# Fitting a helical minibinder to a MarR family regulator

The binder covered two patches on its target, a MarR family transcriptional regulator from Kangiellaceae. One lay around a hydrophobic helix end and its polar neighbours; the other ran along the C-terminal helix to the tip of the chain.

Target sequence: MPDSINKHSEVAEKLHRVAIYLLRNTKKHDQESGLTPERLSLLSILVYIGPQTINSLAEMEQVSAPAITRTVKSLEKQGYVIKSRSKTDQRVVYVAPTRKSQQLLDETQRKRVDRIEHLLEGAAEEDLKQLKAAMIILEKQIVNNVL

Starting binder, 77 residues in four helices: MSRRRLRRIRRRVERYLRRRAAERGLPSPRAALQARIYAGTRGAFLEFLAAVQDDDDDDEEVTIQEFKEVLQDILAE

The two are predicted to dock like this:
């Protein structure tokens, strides 16, 4: 029996559909923070990766440095980030996350995970092991293709 | 690719990830790597590689392929 469906395409379509479902069912918690998606994205970089310069953030987010500066200024006012100068080059300004931003993202993630955990209620241990293995495969593919 | 070289590169990568895990209260270098994968961008991985290459103990530059192989080995555990 010929297979008329590309296996990569079939898997990609299923991943896309599942991702859309999960996003829709967890999105409300992002809005509870009172922060825009842009600001949450910037905070995620700082919290998960570590302190960054304005120029590095601009490159990562693919926006202008002035736009990052305005967003950072707003986040600093709200207590989510702090600025510091490099000891070796005082012209370099690092943006670092505060404990407040770490707590916000950890709480957001915990709430998203709790919602997904309810989706998995009643799943067999064997099925959970298969899902875990599949996630590891995806992580490896991301690493393989990111650079 | 030498197993000895890959073990040395892995130690450098894990040292960085262990520091990140401690800062975030995460239980392992693997957990820190996973957090970076899900939060990171291409630029974030370039900075990660640069931090590994900036290790004072090593004259040899880590290639992108070696870096990827080490990360994948860490994820497999």
């Amino acid at each position: 029996m010929p297979d008329s469906i590309n296996k990569h395409s079939e898997v990609a379509e299923k991943l896309h559909r599942v991702a859309i479902y999960l996003l829709r069912n967890t999105k409300k918690h992002d809005q509870e923070s009172g922060l825009t998606p842009e600001r949450l994205s910037l905070l995620s970089i700082l919290v998960y990766i570590g302190p960054q310069t304005i120029n590095s953030l601009a490159e990562m987010e693919q926006v202008s440095a002035p736009a990052i500066t305005r967003t950072v200024k707003s986040l600093e006012k709200q207590g989510y980030v702090i600025k510091s100068r490099s000891k070796t080059d005082q012209r370099v300004v690092y943006v670092a996350p505060t404990r407040k931003s770490q707590q916000l993202l950890d709480e957001t993630q915990r709430k998203r995970v709790d919602r997904i955990e309810h989706l998995l209620e009643g799943a067999a241990e064997e099925d959970l092991k298969q899902l875990k293995a599949a996630m590891i495969i995806l992580e490896k593919q991301i690493v393989n293709n990111v650079l | 690719m030498s197993r000895r070289r890959l073990r040395r590169i892995r130690r450098r990568v894990e040292r960085y990830l262990r520091r990140r895990a401690a800062e975030r209260g995460l239980p392992s270098p693997r957990a820190a790597l996973q957090a970076r994968i899900y939060a990171g961008t291409r630029g974030a991985f370039l900075e990660f590689l640069a931090a590994v290459q900036d290790d004072d103990d090593d004259d040899e530059e880590v290639t992108i392929q070696e870096f990827k192989e080490v990360l994948q080995d860490i994820l497999a555990e």

Binder helix 1 met the first patch, around target Tyr48 and Ile49, while helix 4 followed the second, from target Glu139 to Leu147. Helices 2 and 3 reached both. Every structure and outcome here was computed, and none was measured.

## 1. Positions 20, 24 and 38

The first mutant changed binder arginines 20 and 24 to tyrosine and tyrosine 38 to tryptophan. Arg20 had hydrogen-bonded to the target backbone at Val47 and Ile49, Arg24 had lain against target Val47 and Tyr48 and paired with Asp106, and Tyr38 had bonded to target Glu139.

Our calculations indicated that these substitutions disfavored complex formation, so the starting binder remained the working design. The pose shifted, bringing both new tyrosines against target Pro51 and Tyr94. These contacts apparently did not make up for those lost.

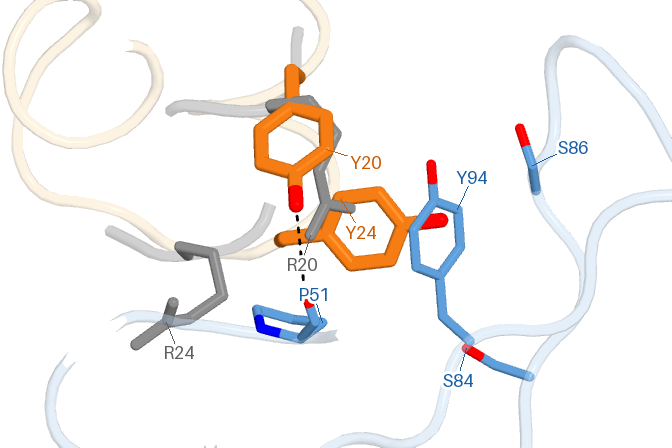
Arginines 20 and 24 (gray, overlaid on the new pose) to tyrosine (orange), with target Pro51 and Tyr94 (blue). Throughout, dashed lines are the polar contacts of just the one model drawn; the text goes by what most predictions agree on, which may be fewer bonds.

## 2. Position 67

Phenylalanine 67 to leucine removed a binder ring that rested on target Leu147. The result was a predicted affinity loss. The leucine found no lasting contact, probably because it was too short to reach the target's last residue.

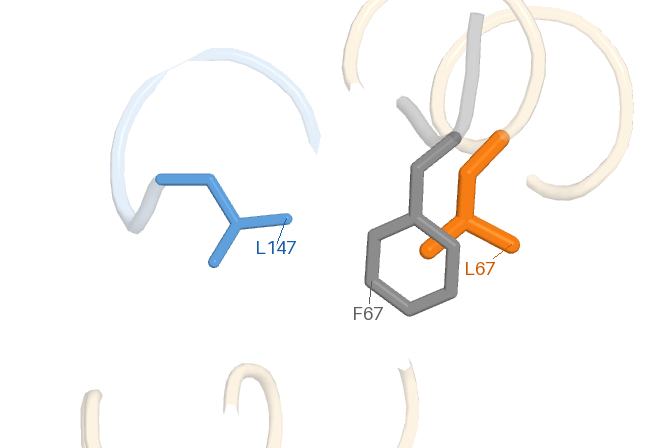
Phenylalanine 67 to leucine, with target Leu147.

## 3. Position 47

Glutamate 47 to glutamine altered a binder side chain hydrogen-bonded to target Gln52 and Ser56. With it, the binder was predicted to bind more tightly, and this became the working design.

Glutamine kept both partners, while binder Tyr38 gained target Gln109 and binder Ala39 gained target Ile45. A neutral amide may suit this site because it costs less to withdraw from water than a carboxylate.

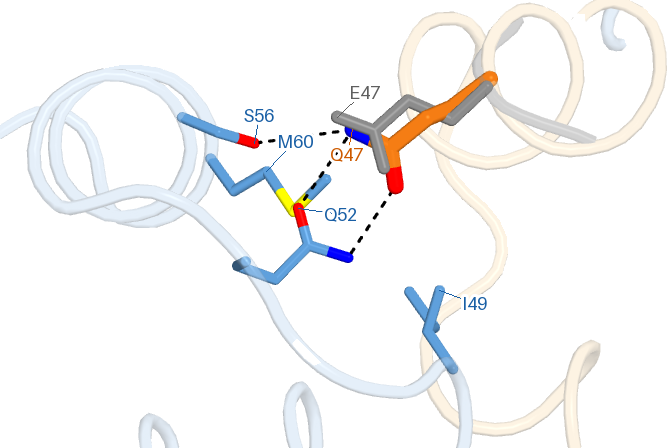
Glutamate 47 to glutamine, with target Gln52 and Ser56.

## 4. Positions 30, 37, 38 and 68

This mutant took binder arginine 30 and isoleucine 37 to valine, and tyrosine 38 and lysine 68 to methionine. On the target, the arginine had grazed Ile136, the isoleucine had touched Glu139, the tyrosine Tyr48 and Gln109, and the lysine Asn144 and Leu147.

The calculations indicated that the set strongly disfavored complex formation. No reliable pose emerged, leaving the cause unassigned.

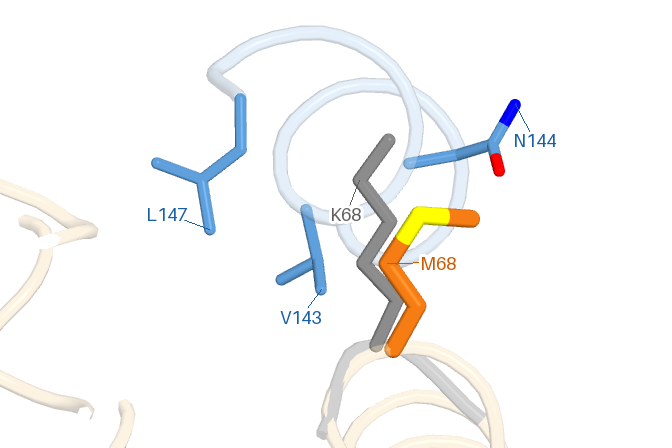
Lysine 68 to methionine, overlaid on the earlier pose, with target Val143, Asn144 and Leu147.

## 5. Positions 34, 38, 42 and 46

Binder glutamine 34 went to methionine, tyrosine 38 to arginine, arginine 42 to glycine and leucine 46 to proline. The glutamine had brushed target Glu139, the tyrosine had met target Tyr48 and Gln109, and the other two had held target Leu147.

Predicted affinity fell. The binder docked differently, with Met34 and Arg38 near target Glu59. Glycine and proline may have destabilized helix 3, although neither was tested alone.

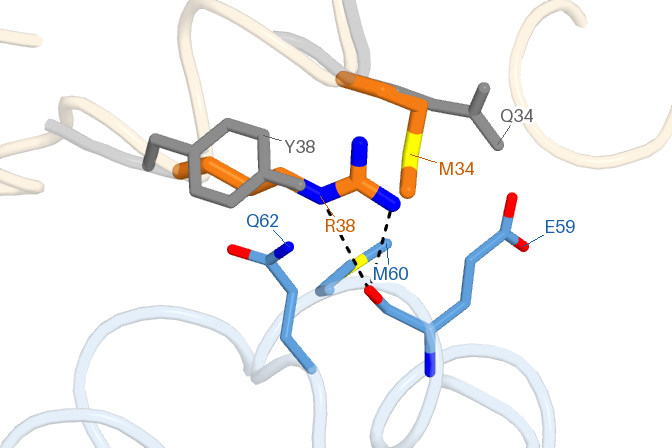
Tyrosine 38 to arginine and glutamine 34 to methionine, old binder overlaid on the new pose, with target Glu59, Met60 and Gln62.

## 6. Positions 38 and 39

Tyrosine 38 to alanine came with alanine 39 to tyrosine. Binder Tyr38 had contacted target Tyr48 and Gln109, and its neighbour had touched target Ile45 and Ile49. With both in place, modelled binding tightened, and the pair was carried forward.

Binder Ala38 left the interface, while Tyr39 lay against target Ser44, Tyr48 and Ile49. The ring plausibly covered this patch better from its new position.

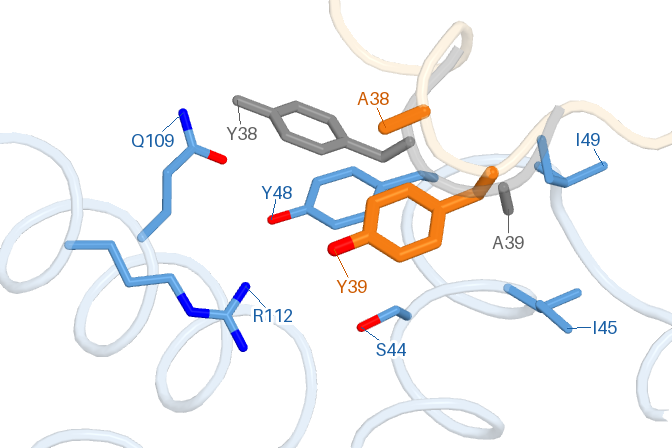
Alanine 39 to tyrosine and tyrosine 38 to alanine, with target Ser44, Tyr48, Ile49 and Gln109.

## 7. Positions 36, 43 and 70

Next came binder arginine 36 to tyrosine, glycine 43 to leucine and valine 70 to alanine. Arg36 had rested on target Ile49, Gly43 had scarcely reached target Met60, and Val70 had no consistent partner. Our calculations indicated that the trio favored complex formation, and it entered the working design.

Binder Tyr36 stayed on target Ile49, and the leucine spread across target Ser56, Glu59 and Met60. Filling that space with a good helix former probably helped, though its share was not isolated.

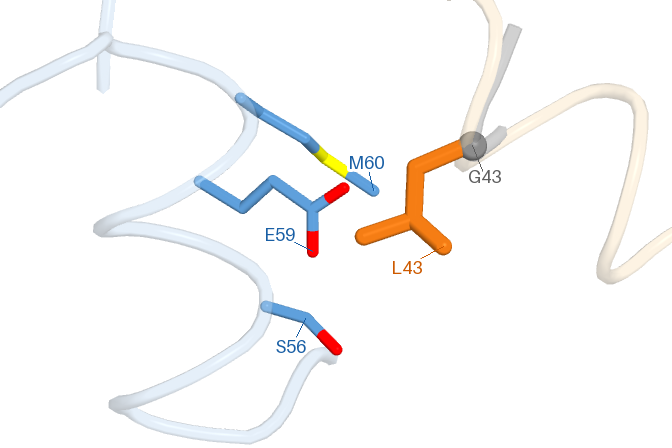
Glycine 43 to leucine, with target Ser56, Glu59 and Met60.

## 8. Positions 39, 56 and 72

This mutant combined binder tyrosine 39 to isoleucine, aspartate 56 to proline and glutamine 72 to lysine. The tyrosine had covered target Ser44, Tyr48 and Ile49, the aspartate sat in a loop without steady contacts, and the glutamine had met target Lys140 and Val143.

Predicted affinity was about level, so the working design stood. The isoleucine exchanged target Tyr48 for Ile45, and the lysine hydrogen-bonded to target Asn144 instead of Lys140, perhaps even trades.

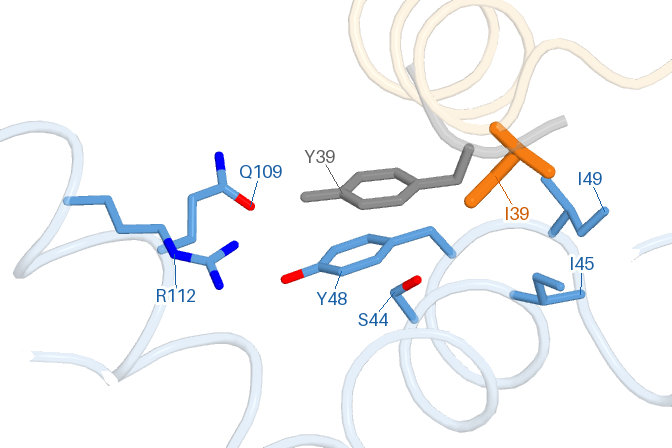
Tyrosine 39 to isoleucine, with target Ser44, Ile45, Tyr48 and Ile49.

## 9. Positions 24, 34, 36 and 43

Binder arginine 24 went to tryptophan, glutamine 34 to lysine, tyrosine 36 to leucine and leucine 43 to serine. Their respective target partners had been Val47 and Tyr48; Glu139; Ile49; and Ser56, Glu59 and Met60. So altered, the binder was expected to bind far more loosely.

The tryptophan and new leucine kept their partners, but the lysine and serine hardly reached the target, and binder Gln47 lost its bond to target Gln52. Uncovering the target around Met60 was a likely contributor.

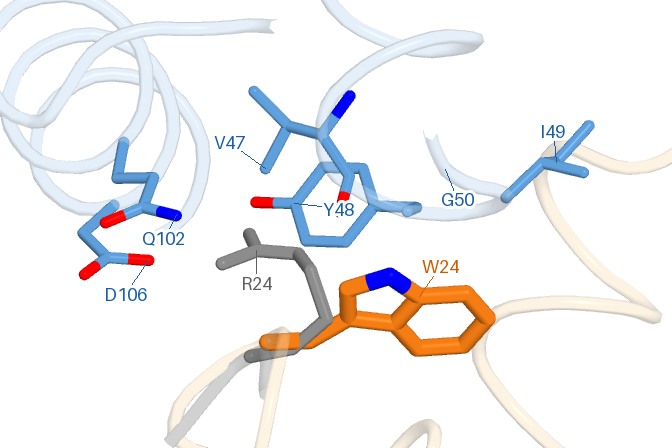
Arginine 24 to tryptophan, with target Val47 and Tyr48.

## 10. Positions 45 and 75

Phenylalanine 45 to tyrosine accompanied leucine 75 to valine. Binder Phe45 had pressed against target Val146 and Leu147, and binder Leu75 against target Glu139 and Lys140.

By our calculations, the pair strongly disfavored complex formation, and the binder could not be placed with confidence. A buried hydroxyl, or a shorter residue less suited to a helix, might have been responsible.

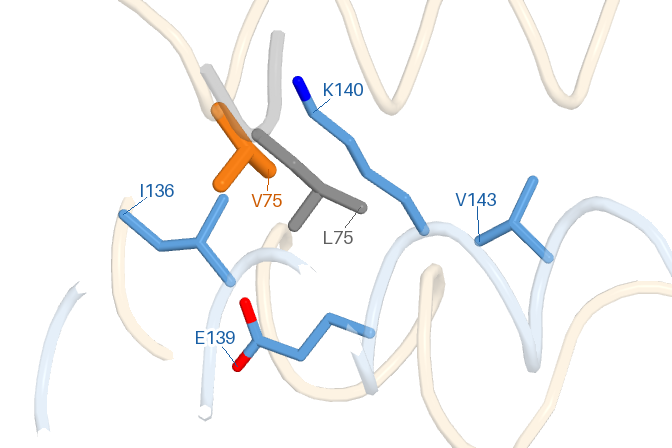
Leucine 75 to valine, overlaid on the earlier pose, with target Glu139 and Lys140.

## 11. Positions 64 and 68

In binder helix 4, isoleucine 64 went to arginine and lysine 68 to glutamine. Both had touched target Leu147, the lysine also engaging target Val143 and Asn144. A large predicted affinity loss followed.

In a different pose, the arginine had no stable partner and the glutamine bonded to the target backbone at Val47 and Tyr48. The original nonpolar packing had probably helped anchor this helix.

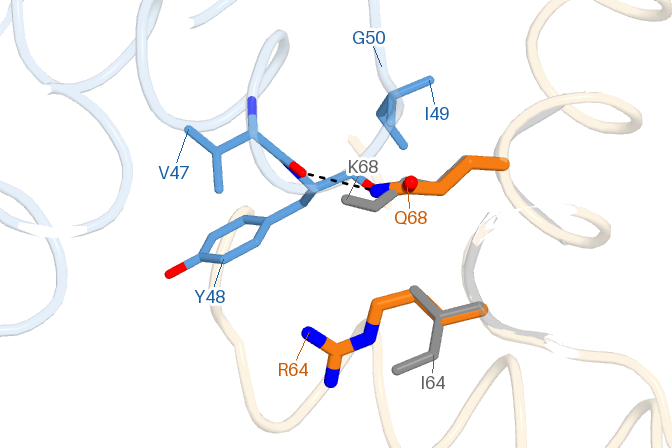
Lysine 68 to glutamine and isoleucine 64 to arginine, old binder overlaid on the new pose, with target Val47 and Tyr48.

## 12. Positions 35, 39, 41 and 72

Binder tyrosine 39 to isoleucine and glutamine 72 to lysine returned, alongside alanine 35 to glycine and threonine 41 to serine. On the target, the tyrosine had covered Ser44, Tyr48 and Ile49, and the glutamine Lys140 and Val143; the alanine had skimmed Tyr48 and Ile49, and the loop threonine had touched Met60.

With all four adopted, predicted binding tightened, giving a new working design. The isoleucine now added target Ile45 without surrendering Tyr48, the lysine bonded to target Asn144, and the glycine and serine preserved existing contacts. Smaller neighbours may have let the isoleucine settle better than in mutant 8, though that mutant also carried a proline.

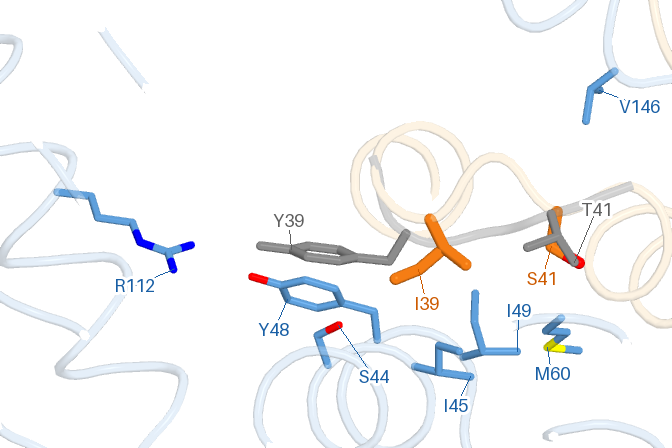
Tyrosine 39 to isoleucine and threonine 41 to serine, with target Ile45, Tyr48, Ile49 and Met60.

## 13. Position 37

Isoleucine 37 to tyrosine enlarged a binder residue seated on target Glu139, Ile142 and Val143. The calculations indicated that it strongly disfavored complex formation.

The tyrosine kept those partners, but binder Arg24, Gln34 and Ile39 lost contacts. The ring probably wedged the surfaces apart.

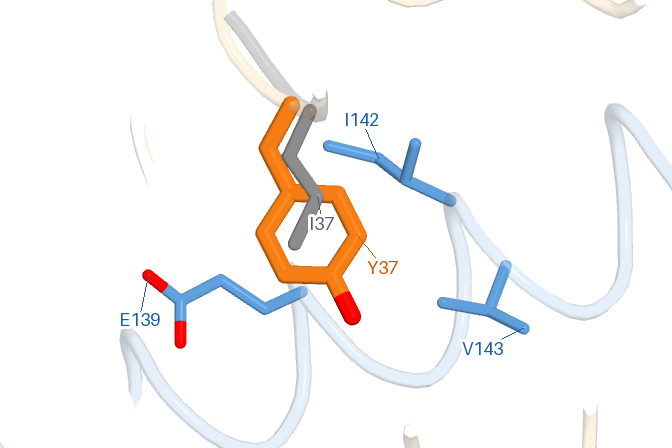
Isoleucine 37 to tyrosine, with target Glu139, Ile142 and Val143.

## 14. Position 34

Glutamine 34 to glycine removed a binder side chain hydrogen-bonded to target Glu139. Predicted affinity was essentially unchanged, and the glutamine stayed. Glycine made no persistent contact, suggesting that the bond had contributed little.

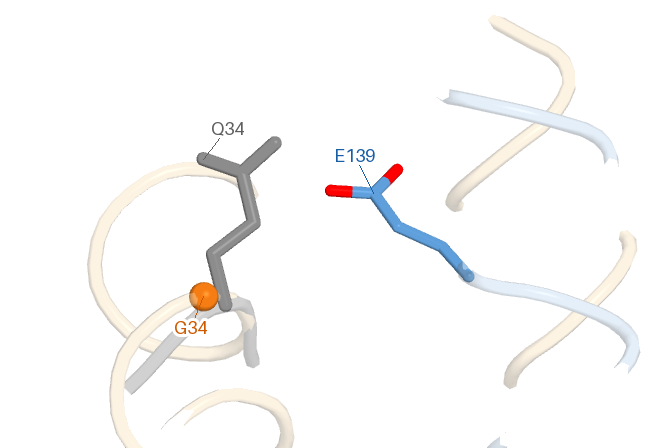
Glutamine 34 to glycine, with target Glu139.

## 15. Positions 45 and 64

Binder phenylalanine 45 went to arginine and isoleucine 64 to tryptophan. Both had flanked target Leu147, the phenylalanine also covering target Val146. With these substitutions, modelled binding became far looser.

Both newcomers reached target Leu147, but the arginine missed Val146, and contacts around target Tyr48 and Ile49 were lost. Charge, bulk or both probably disturbed this hydrophobic cluster.

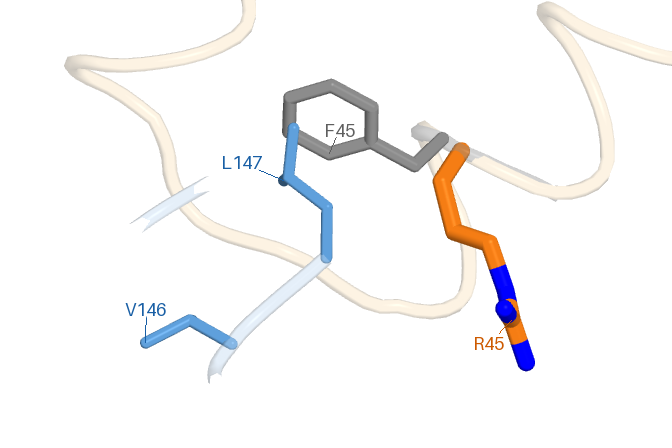
Phenylalanine 45 to arginine, with target Val146 and Leu147.

## 16. Position 24

Binder arginine 24 to tyrosine now appeared alone. The arginine had lain on target Val47 and Tyr48, bonding to their backbone and, through its own backbone, to target Gln102. Our calculations found the substitution roughly neutral toward complex formation, and it was not kept.

The tyrosine moved onto target Pro51, which may have compensated. Mutant 1's predicted loss therefore probably involved its other substitutions or its different background.

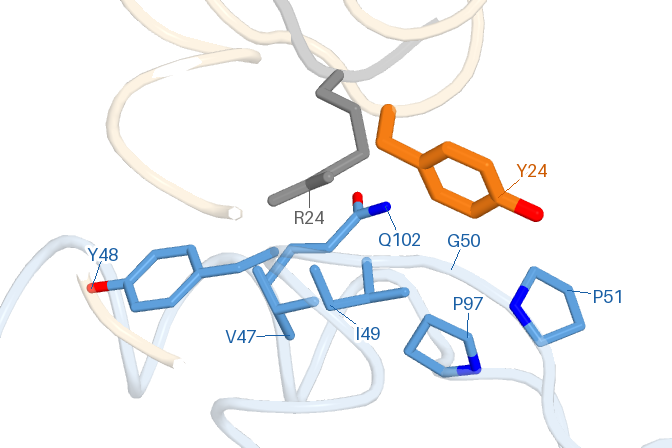
Arginine 24 to tyrosine, with target Val47, Tyr48 and Pro51.

## 17. Positions 34 and 37

Glutamine 34 to lysine was paired with isoleucine 37 to asparagine. Both binder residues had contacted target Glu139, the isoleucine also covering target Ile142 and Val143. Predicted affinity dropped steeply, and no trustworthy pose remained.

Since binder Gln34 had seemed dispensable, placing polar asparagine against a hydrophobic surface was the likelier cause, although the lysine could not be cleared.

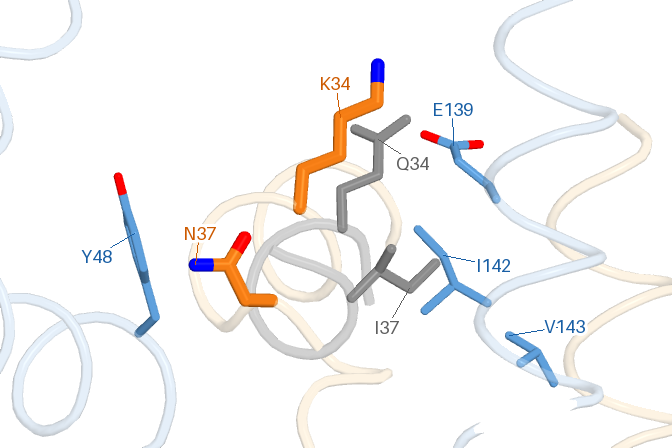
Isoleucine 37 to asparagine and glutamine 34 to lysine, overlaid on the earlier pose, with target Glu139, Ile142 and Val143.

## What the target wants from a binder

The best design was mutant 12, with a confidently modelled interface and far better predicted binding than the start.

Final sequence: MSRRRLRRIRRRVERYLRRRAAERGLPSPRAALQGYIAIGSRLAFLQFLAAVQDDDDDDEEVTIQEFKEALKDILAE

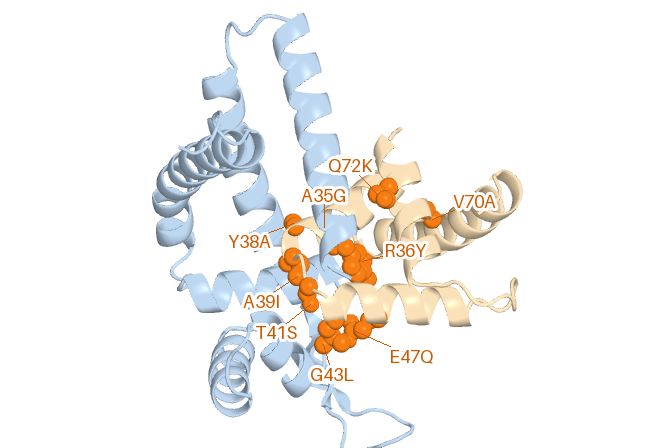
The final complex, target pale blue and binder pale orange, with side chains that differ from the start as orange spheres.

Along the target's C-terminal helix, the predictions favored keeping the hydrophobic core. Binder Phe45, Leu46, Ile64 and Phe67 surrounded target Leu147, helped by the long side chains of binder Arg42 and Lys68. Binder Ile37 fitted against target Ile142 and Val143, and binder Leu71, Lys72 and Leu75 continued the seam.

On the other patch, they favored a substantial hydrophobic residue at binder position 39 against target Tyr48 and Ile49, leucine at 43 over target Met60, and a neutral amide at 47 beside target Gln52. Only the last was tested alone. Binder positions 24 and 34 each tolerated a substitution that removed their hydrogen bonds.

The predictions argued against a bulky ring at binder position 37 or a smaller side chain at 67. Less directly, combined substitutions warned against polar residues at 37, 43, 45 or 64, and against helix breakers in helix 3.